Biochemist: The target is a bacterial YhcG N-terminal domain-containing protein, possibly just one domain of it, and the binder is a nanobody.

Target: MEIAHISQEYIQAVKDIKSAILKSRYAAAKQANKELLKLYYSVGGYVSAHSRDGYWGSNAIESIAKGLQQELPGLRGFSARNIKNMRMFYEQWSP

Starting nanobody: DVQLVESGGGLVQPGGSLRLSCAASESISDDDFMAWYRQGPGEQRELVAVILPGDITKYADSVKGRFTISRDNAKNMVYLLMSNLRPEDTAVYYCNRLSERPWGQGTQVTVSS

What is the site like?

Structural biologist: It is mostly helical. The target offers hydrophobic L36, L37, Y40, M86, M88, F89 and W93, polar N33, N82, N85 and Q92, and basic R81 and K84, with R76 and G77 in a loop. Numbering is sequential along each chain, not by an antibody scheme. All structures and binding effects here are computed, not measured.

Biochemist: With the start as our template, what do the nanobody changes Y59D and S99N do?

Structural biologist: Y59 in CDR2 grazes the target's W93, while S99 in CDR3 hydrogen-bonds to N85 and touches M88. The predicted effect is neutral, so the template stays. N99 keeps M88 but loses the bond, perhaps offset by a new one from the binder's P53 backbone to the target's Y40.

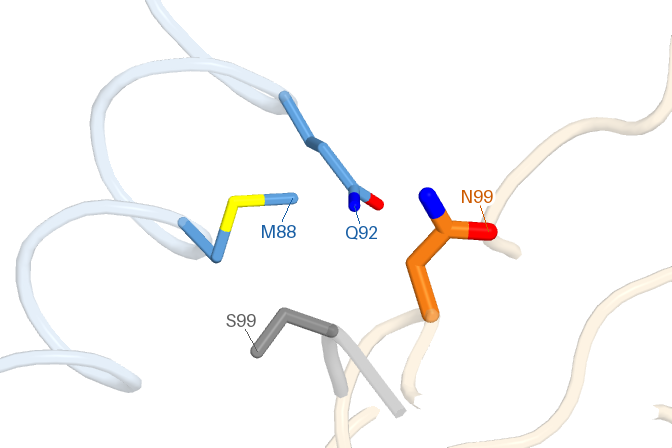
S99N near M88 and Q92, with the old binder overlaid on the new pose; old side chains are gray, new ones orange and target residues blue. Only one of the repeated predictions is pictured each time, with dashes for its possible hydrogen bonds; a bond that most other predictions lack is treated as absent in the text.

Biochemist: And L98Y with E100D, in CDR3?

Structural biologist: L98 lies against the target's N85, M88 and F89; E100 has no steady partner. Predicted affinity rises, and this becomes the template. Y98 keeps those contacts and adds hydrogen bonds to Q92 and W93, while D100 only brushes R81. A ring with a polar tip plausibly suits this mixed surface, though the changes come together.

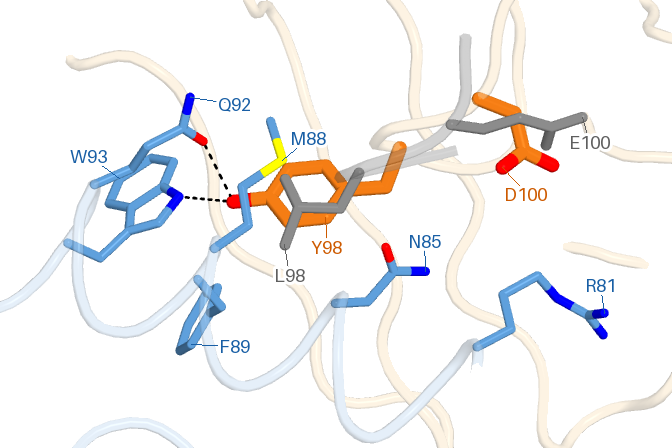
L98Y and E100D with the target's R81, N85, M88, F89, Q92 and W93.

Biochemist: What about D31Y, P53N and R97E?

Structural biologist: D31 in CDR1 forms a salt bridge with the target's R76 and a backbone hydrogen bond to N82. P53 in CDR2 meets Y40, and R97 in CDR3 sits near the like-charged R81. The design comes out behind in the prediction. E97 pairs with R81, but Y31 gives up R76 and N82, and N53 has no stable contact. Those losses probably outweigh the new pairing.

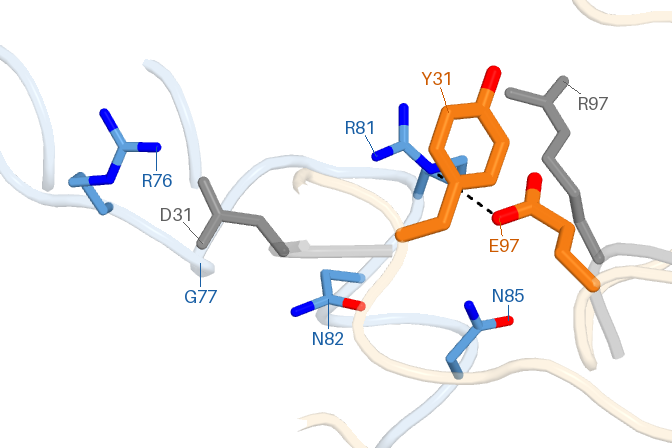
R97E and D31Y with the target's R76, G77, R81, N82 and N85.

Biochemist: How do F33M, V50P and L52Y fare?

Structural biologist: F33 in CDR1 rests on the target's N82, N85, M86 and F89. In CDR2, V50 skims F89 and W93, and L52 touches Y40 and F89. Predicted affinity rises sharply, and all three enter the template. M33 adds Y40 and backbone bonds to N82 and N85, P50 settles against F89 and W93, and Y52 also reaches L37. Together they seem to fit the hydrophobic face more closely.

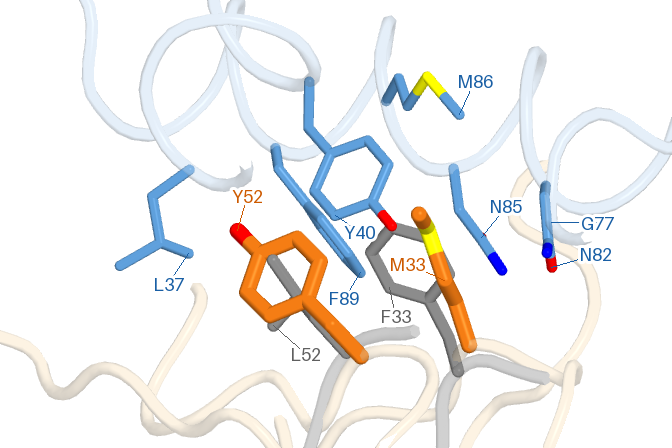
F33M and L52Y with the target's L37, Y40, N82, N85, M86 and F89.

Biochemist: Then Y52F, Y59M and D100R?

Structural biologist: Y52 covers the target's L37, Y40 and F89, Y59 grazes W93, and D100 now forms a salt bridge with K84. The predicted effect is strongly negative, with no reliable binding pose. Arginine facing a lysine could repel, but the other changes may contribute.

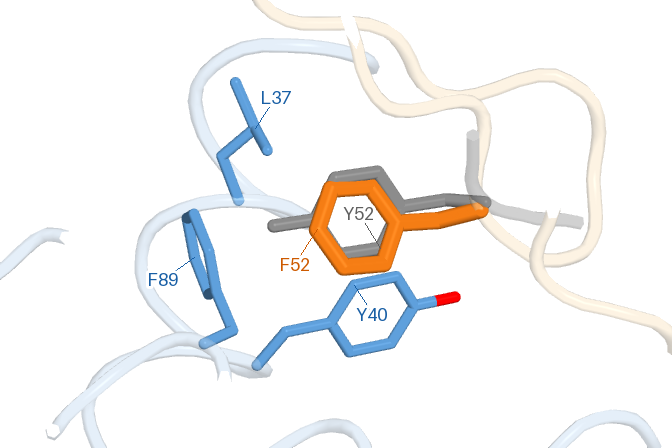
Y52F with the target's L37, Y40 and F89.

Biochemist: Suppose we take I56T and D100V.

Structural biologist: I56 in CDR2 nestles against the target's N33, L36 and L37, and D100 pairs with K84. This is predicted to be very damaging, and the binder's placement becomes uncertain. Threonine offers the leucines less hydrophobic surface, and valine cannot form a salt bridge; either could matter.

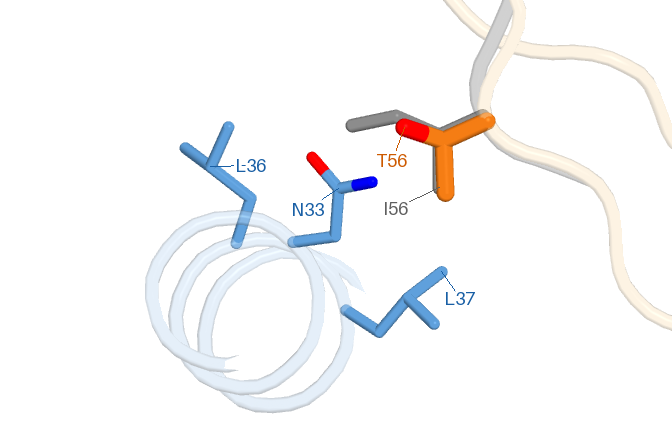
I56T, overlaid on the template's pose, with the target's N33, L36 and L37.

Biochemist: What happens with P50V, Y52F and Y98L?

Structural biologist: P50 touches the target's F89 and W93, Y52 spans L37, Y40 and F89, and Y98 now leans on R81 and hydrogen-bonds to it. Predicted affinity falls steeply. F52 keeps the same partners, but V50 loses F89, L98 trades R81 for N85 and M88, and the binder's M33 slips off Y40 and F89. The central fit appears to loosen.

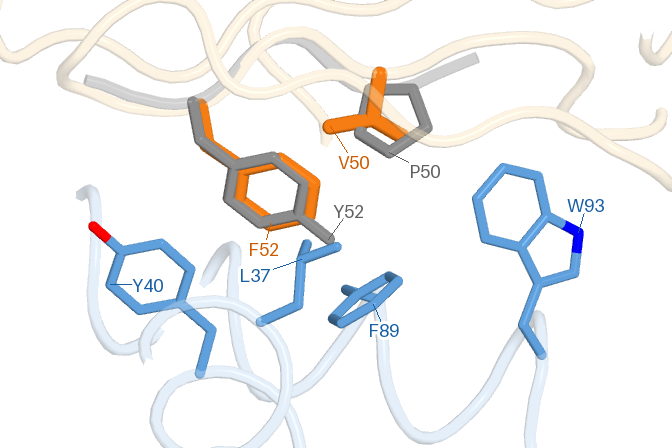
Y52F and P50V with the target's L37, Y40, F89 and W93.

Biochemist: And D31N by itself?

Structural biologist: D31 holds the target's R76 by a salt bridge and N82 through its backbone. The design comes out far behind in the prediction, without a trustworthy pose. Asparagine is nearly the same shape but neutral, which suggests the negative charge matters.

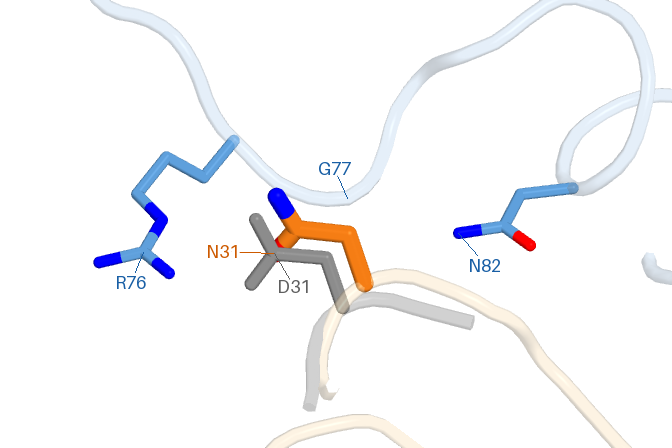
D31N, overlaid on the template's pose, with the target's R76, G77 and N82.

Biochemist: How about P50N with S99I?

Structural biologist: P50 sits against the target's F89 and W93. S99 touches M88 and hydrogen-bonds to N85 and the K84 backbone. The predicted effect is heavily negative, and no convincing complex emerges. A polar amide may suit the aromatic patch poorly, or isoleucine may crowd the helix.

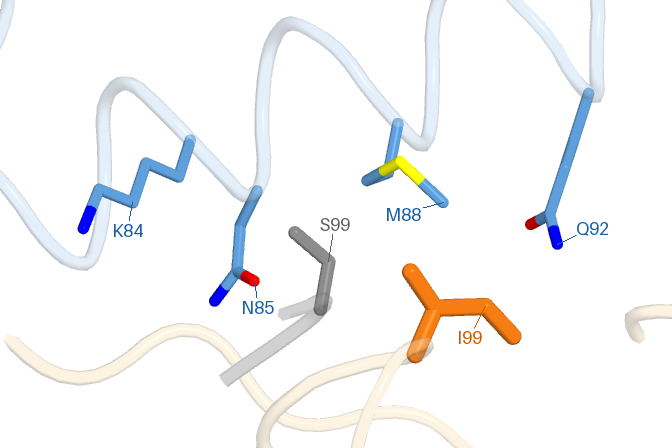
S99I with the target's K84, N85, M88 and Q92.

Biochemist: What do Y52I and Y98L give?

Structural biologist: Y52 contacts the target's L37, Y40 and F89, and Y98 bonds to R81. Predicted affinity falls a long way. I52 picks up L36 but loses F89, L98 only brushes N85, and the binder's M33 loses contact with M86. Smaller aliphatic side chains apparently cannot replace this pair of tyrosines.

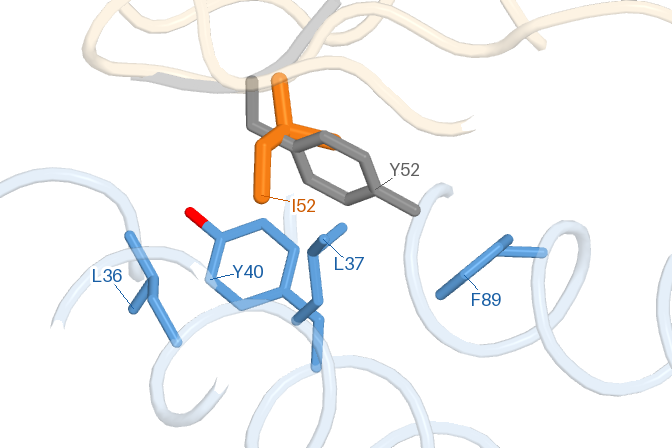
Y52I with the target's L36, L37, Y40 and F89.

Biochemist: And D31P with S99R?

Structural biologist: D31 engages the target's R76 and N82, while S99 meets K84, N85 and M88. The pair is predicted to be severely damaging, leaving the pose unresolved. Losing the charge at 31 may be enough, as D31N suggests, and arginine also brings positive charge near K84.

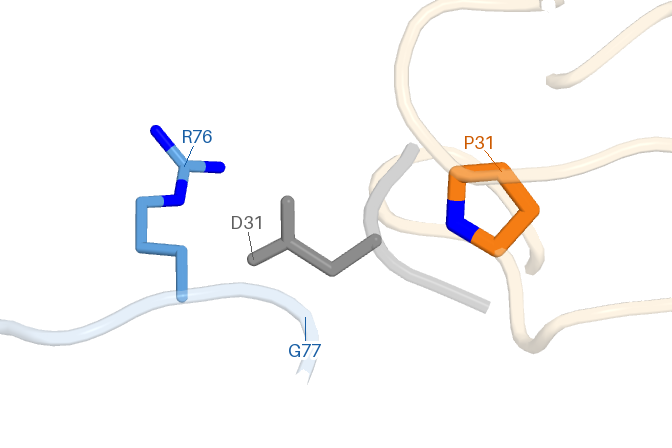
D31P, overlaid on the template's pose, with the target's R76 and G77.

Biochemist: What of M34Y, A35R and P53A?

Structural biologist: In CDR1, M34 grazes the target's F89 and A35 sits against it; P53 rests on Y40. The prediction puts this far behind, with no dependable docking. A long, charged arginine seems ill suited to alanine's place beside F89, but its effect is not isolated.

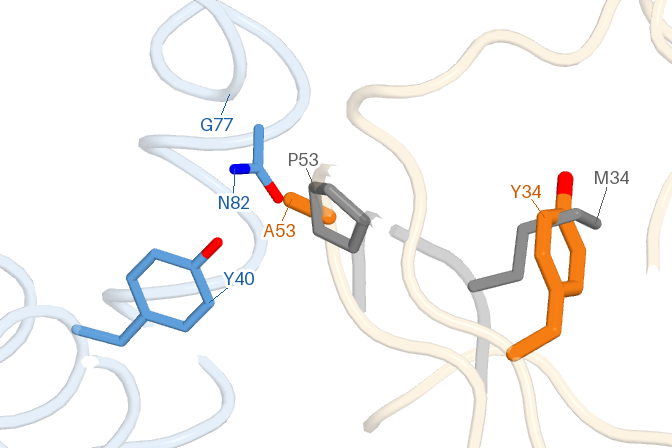
P53A and M34Y with the target's Y40, G77 and N82.

Biochemist: What does S99T do alone?

Structural biologist: S99 has its hydrogen bonds to the target's K84 and N85, plus the M88 contact. The change is predicted to be tolerated, and the template stays. T99 keeps only M88, so those bonds look dispensable.

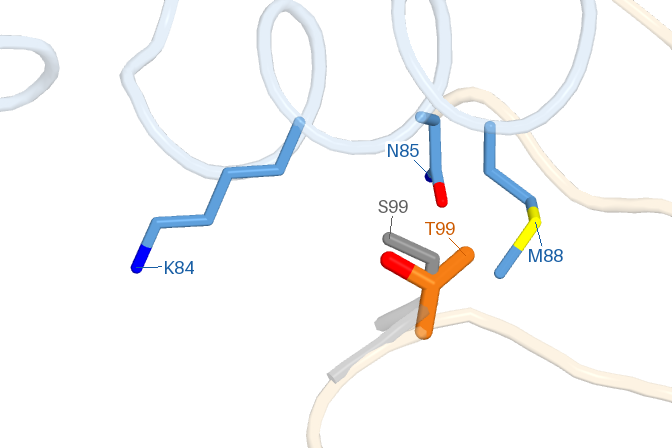
S99T with the target's K84, N85 and M88.

Biochemist: And K58Y with R97L?

Structural biologist: K58 in CDR2 lies along the target's W93. R97 is close to R81, with its backbone bonded to N85. Predicted affinity is about level, so neither change is kept. Y58 still meets W93, and L97 touches R81 and retains the backbone bond. Neither positive charge seems essential.

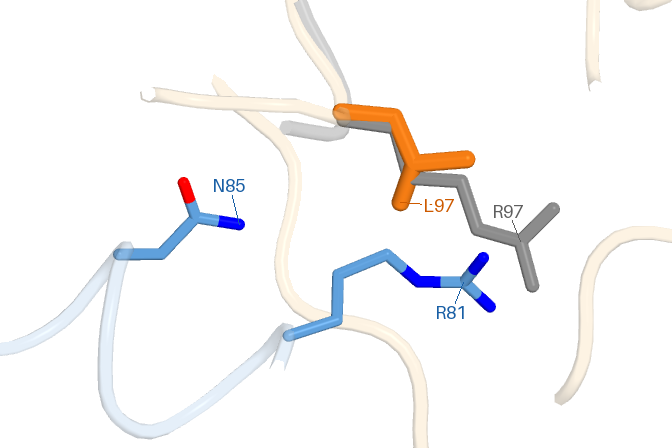
R97L with the target's R81 and N85.

Biochemist: How does P53N fare on its own?

Structural biologist: P53 rests against the target's Y40. The predicted effect is strongly negative, and the binder finds no reliable position. Proline may both cover that ring and hold CDR2 in shape, so this change may also have hurt the earlier design containing it.

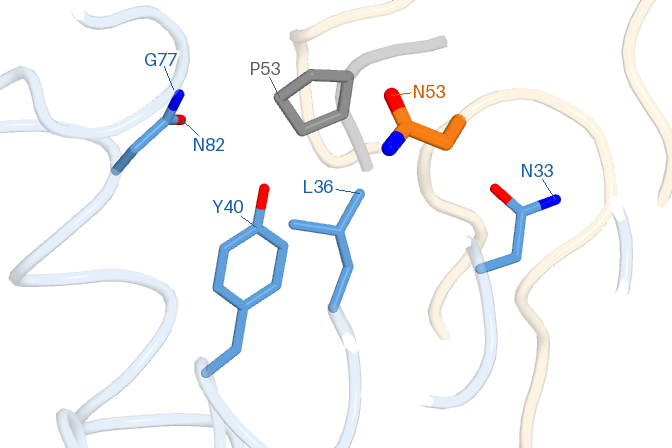
P53N with the target's N33, L36, Y40, G77 and N82.

Biochemist: What about Y98W and D100Y?

Structural biologist: Y98 bonds to the target's R81, and D100 pairs with K84. Predicted affinity falls sharply, and the complex is uncertain. The tyrosine hydroxyl at 98 and the charge at 100 both go, and the larger rings may not fit.

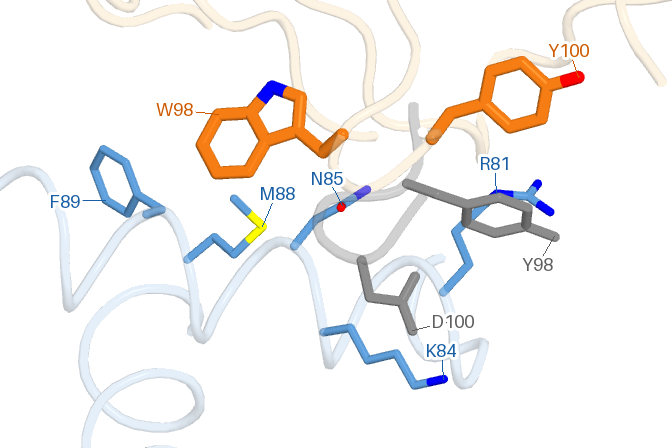
Y98W and D100Y with the target's R81, K84, N85, M88 and F89.

Biochemist: And R97G?

Structural biologist: R97 puts positive charge beside the target's R81 while its backbone bonds to N85. The change is predicted to be advantageous and joins the template. G97 makes backbone hydrogen bonds to both R81 and N85, and the binder's D32 now lies against R81. Leucine also removed the charge, without a gain in its paired design, so glycine's small size or flexibility probably counts too.

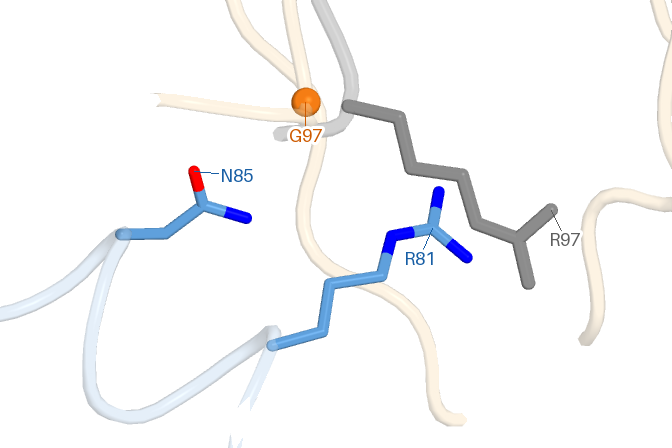
R97G with the target's R81 and N85.

Biochemist: Which design is best overall?

Structural biologist: That last one, carrying F33M, V50P, L52Y, R97G, L98Y and E100D. Its modelled interface is confident, and it comes out far ahead of the start in the prediction.

Final nanobody: DVQLVESGGGLVQPGGSLRLSCAASESISDDDMMAWYRQGPGEQRELVAPIYPGDITKYADSVKGRFTISRDNAKNMVYLLMSNLRPEDTAVYYCNGYSDRPWGQGTQVTVSS

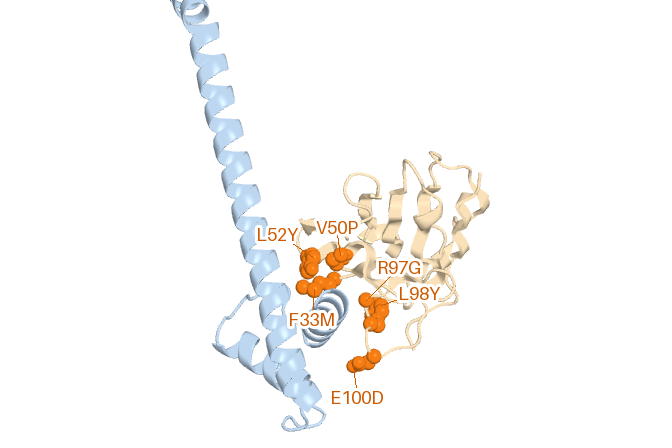
The final complex, with the target pale blue, the binder pale orange and side chains that differ from the start as orange spheres.

Biochemist: So what does this target want from a binder?

Structural biologist: The predictions favor close hydrophobic cover of its L37, Y40, F89 and W93, supplied by the binder's M33, P50, Y52, P53 and I56, with small A35 and framework L47 alongside. At the basic edge they favor aspartates: the binder's D31 for R76, D32 for R81 and D100 for K84. They also favor glycine at 97 and tyrosine at 98, both bonding to R81. Binder positions 58 and 99 allow some variation.

The clearest things to avoid are neutralizing D31 and swapping P53 for asparagine. Evidence from combined changes also argues against polar residues at 50 or 56, arginine at 35, 99 or 100, and replacing the tyrosines at 52 and 98.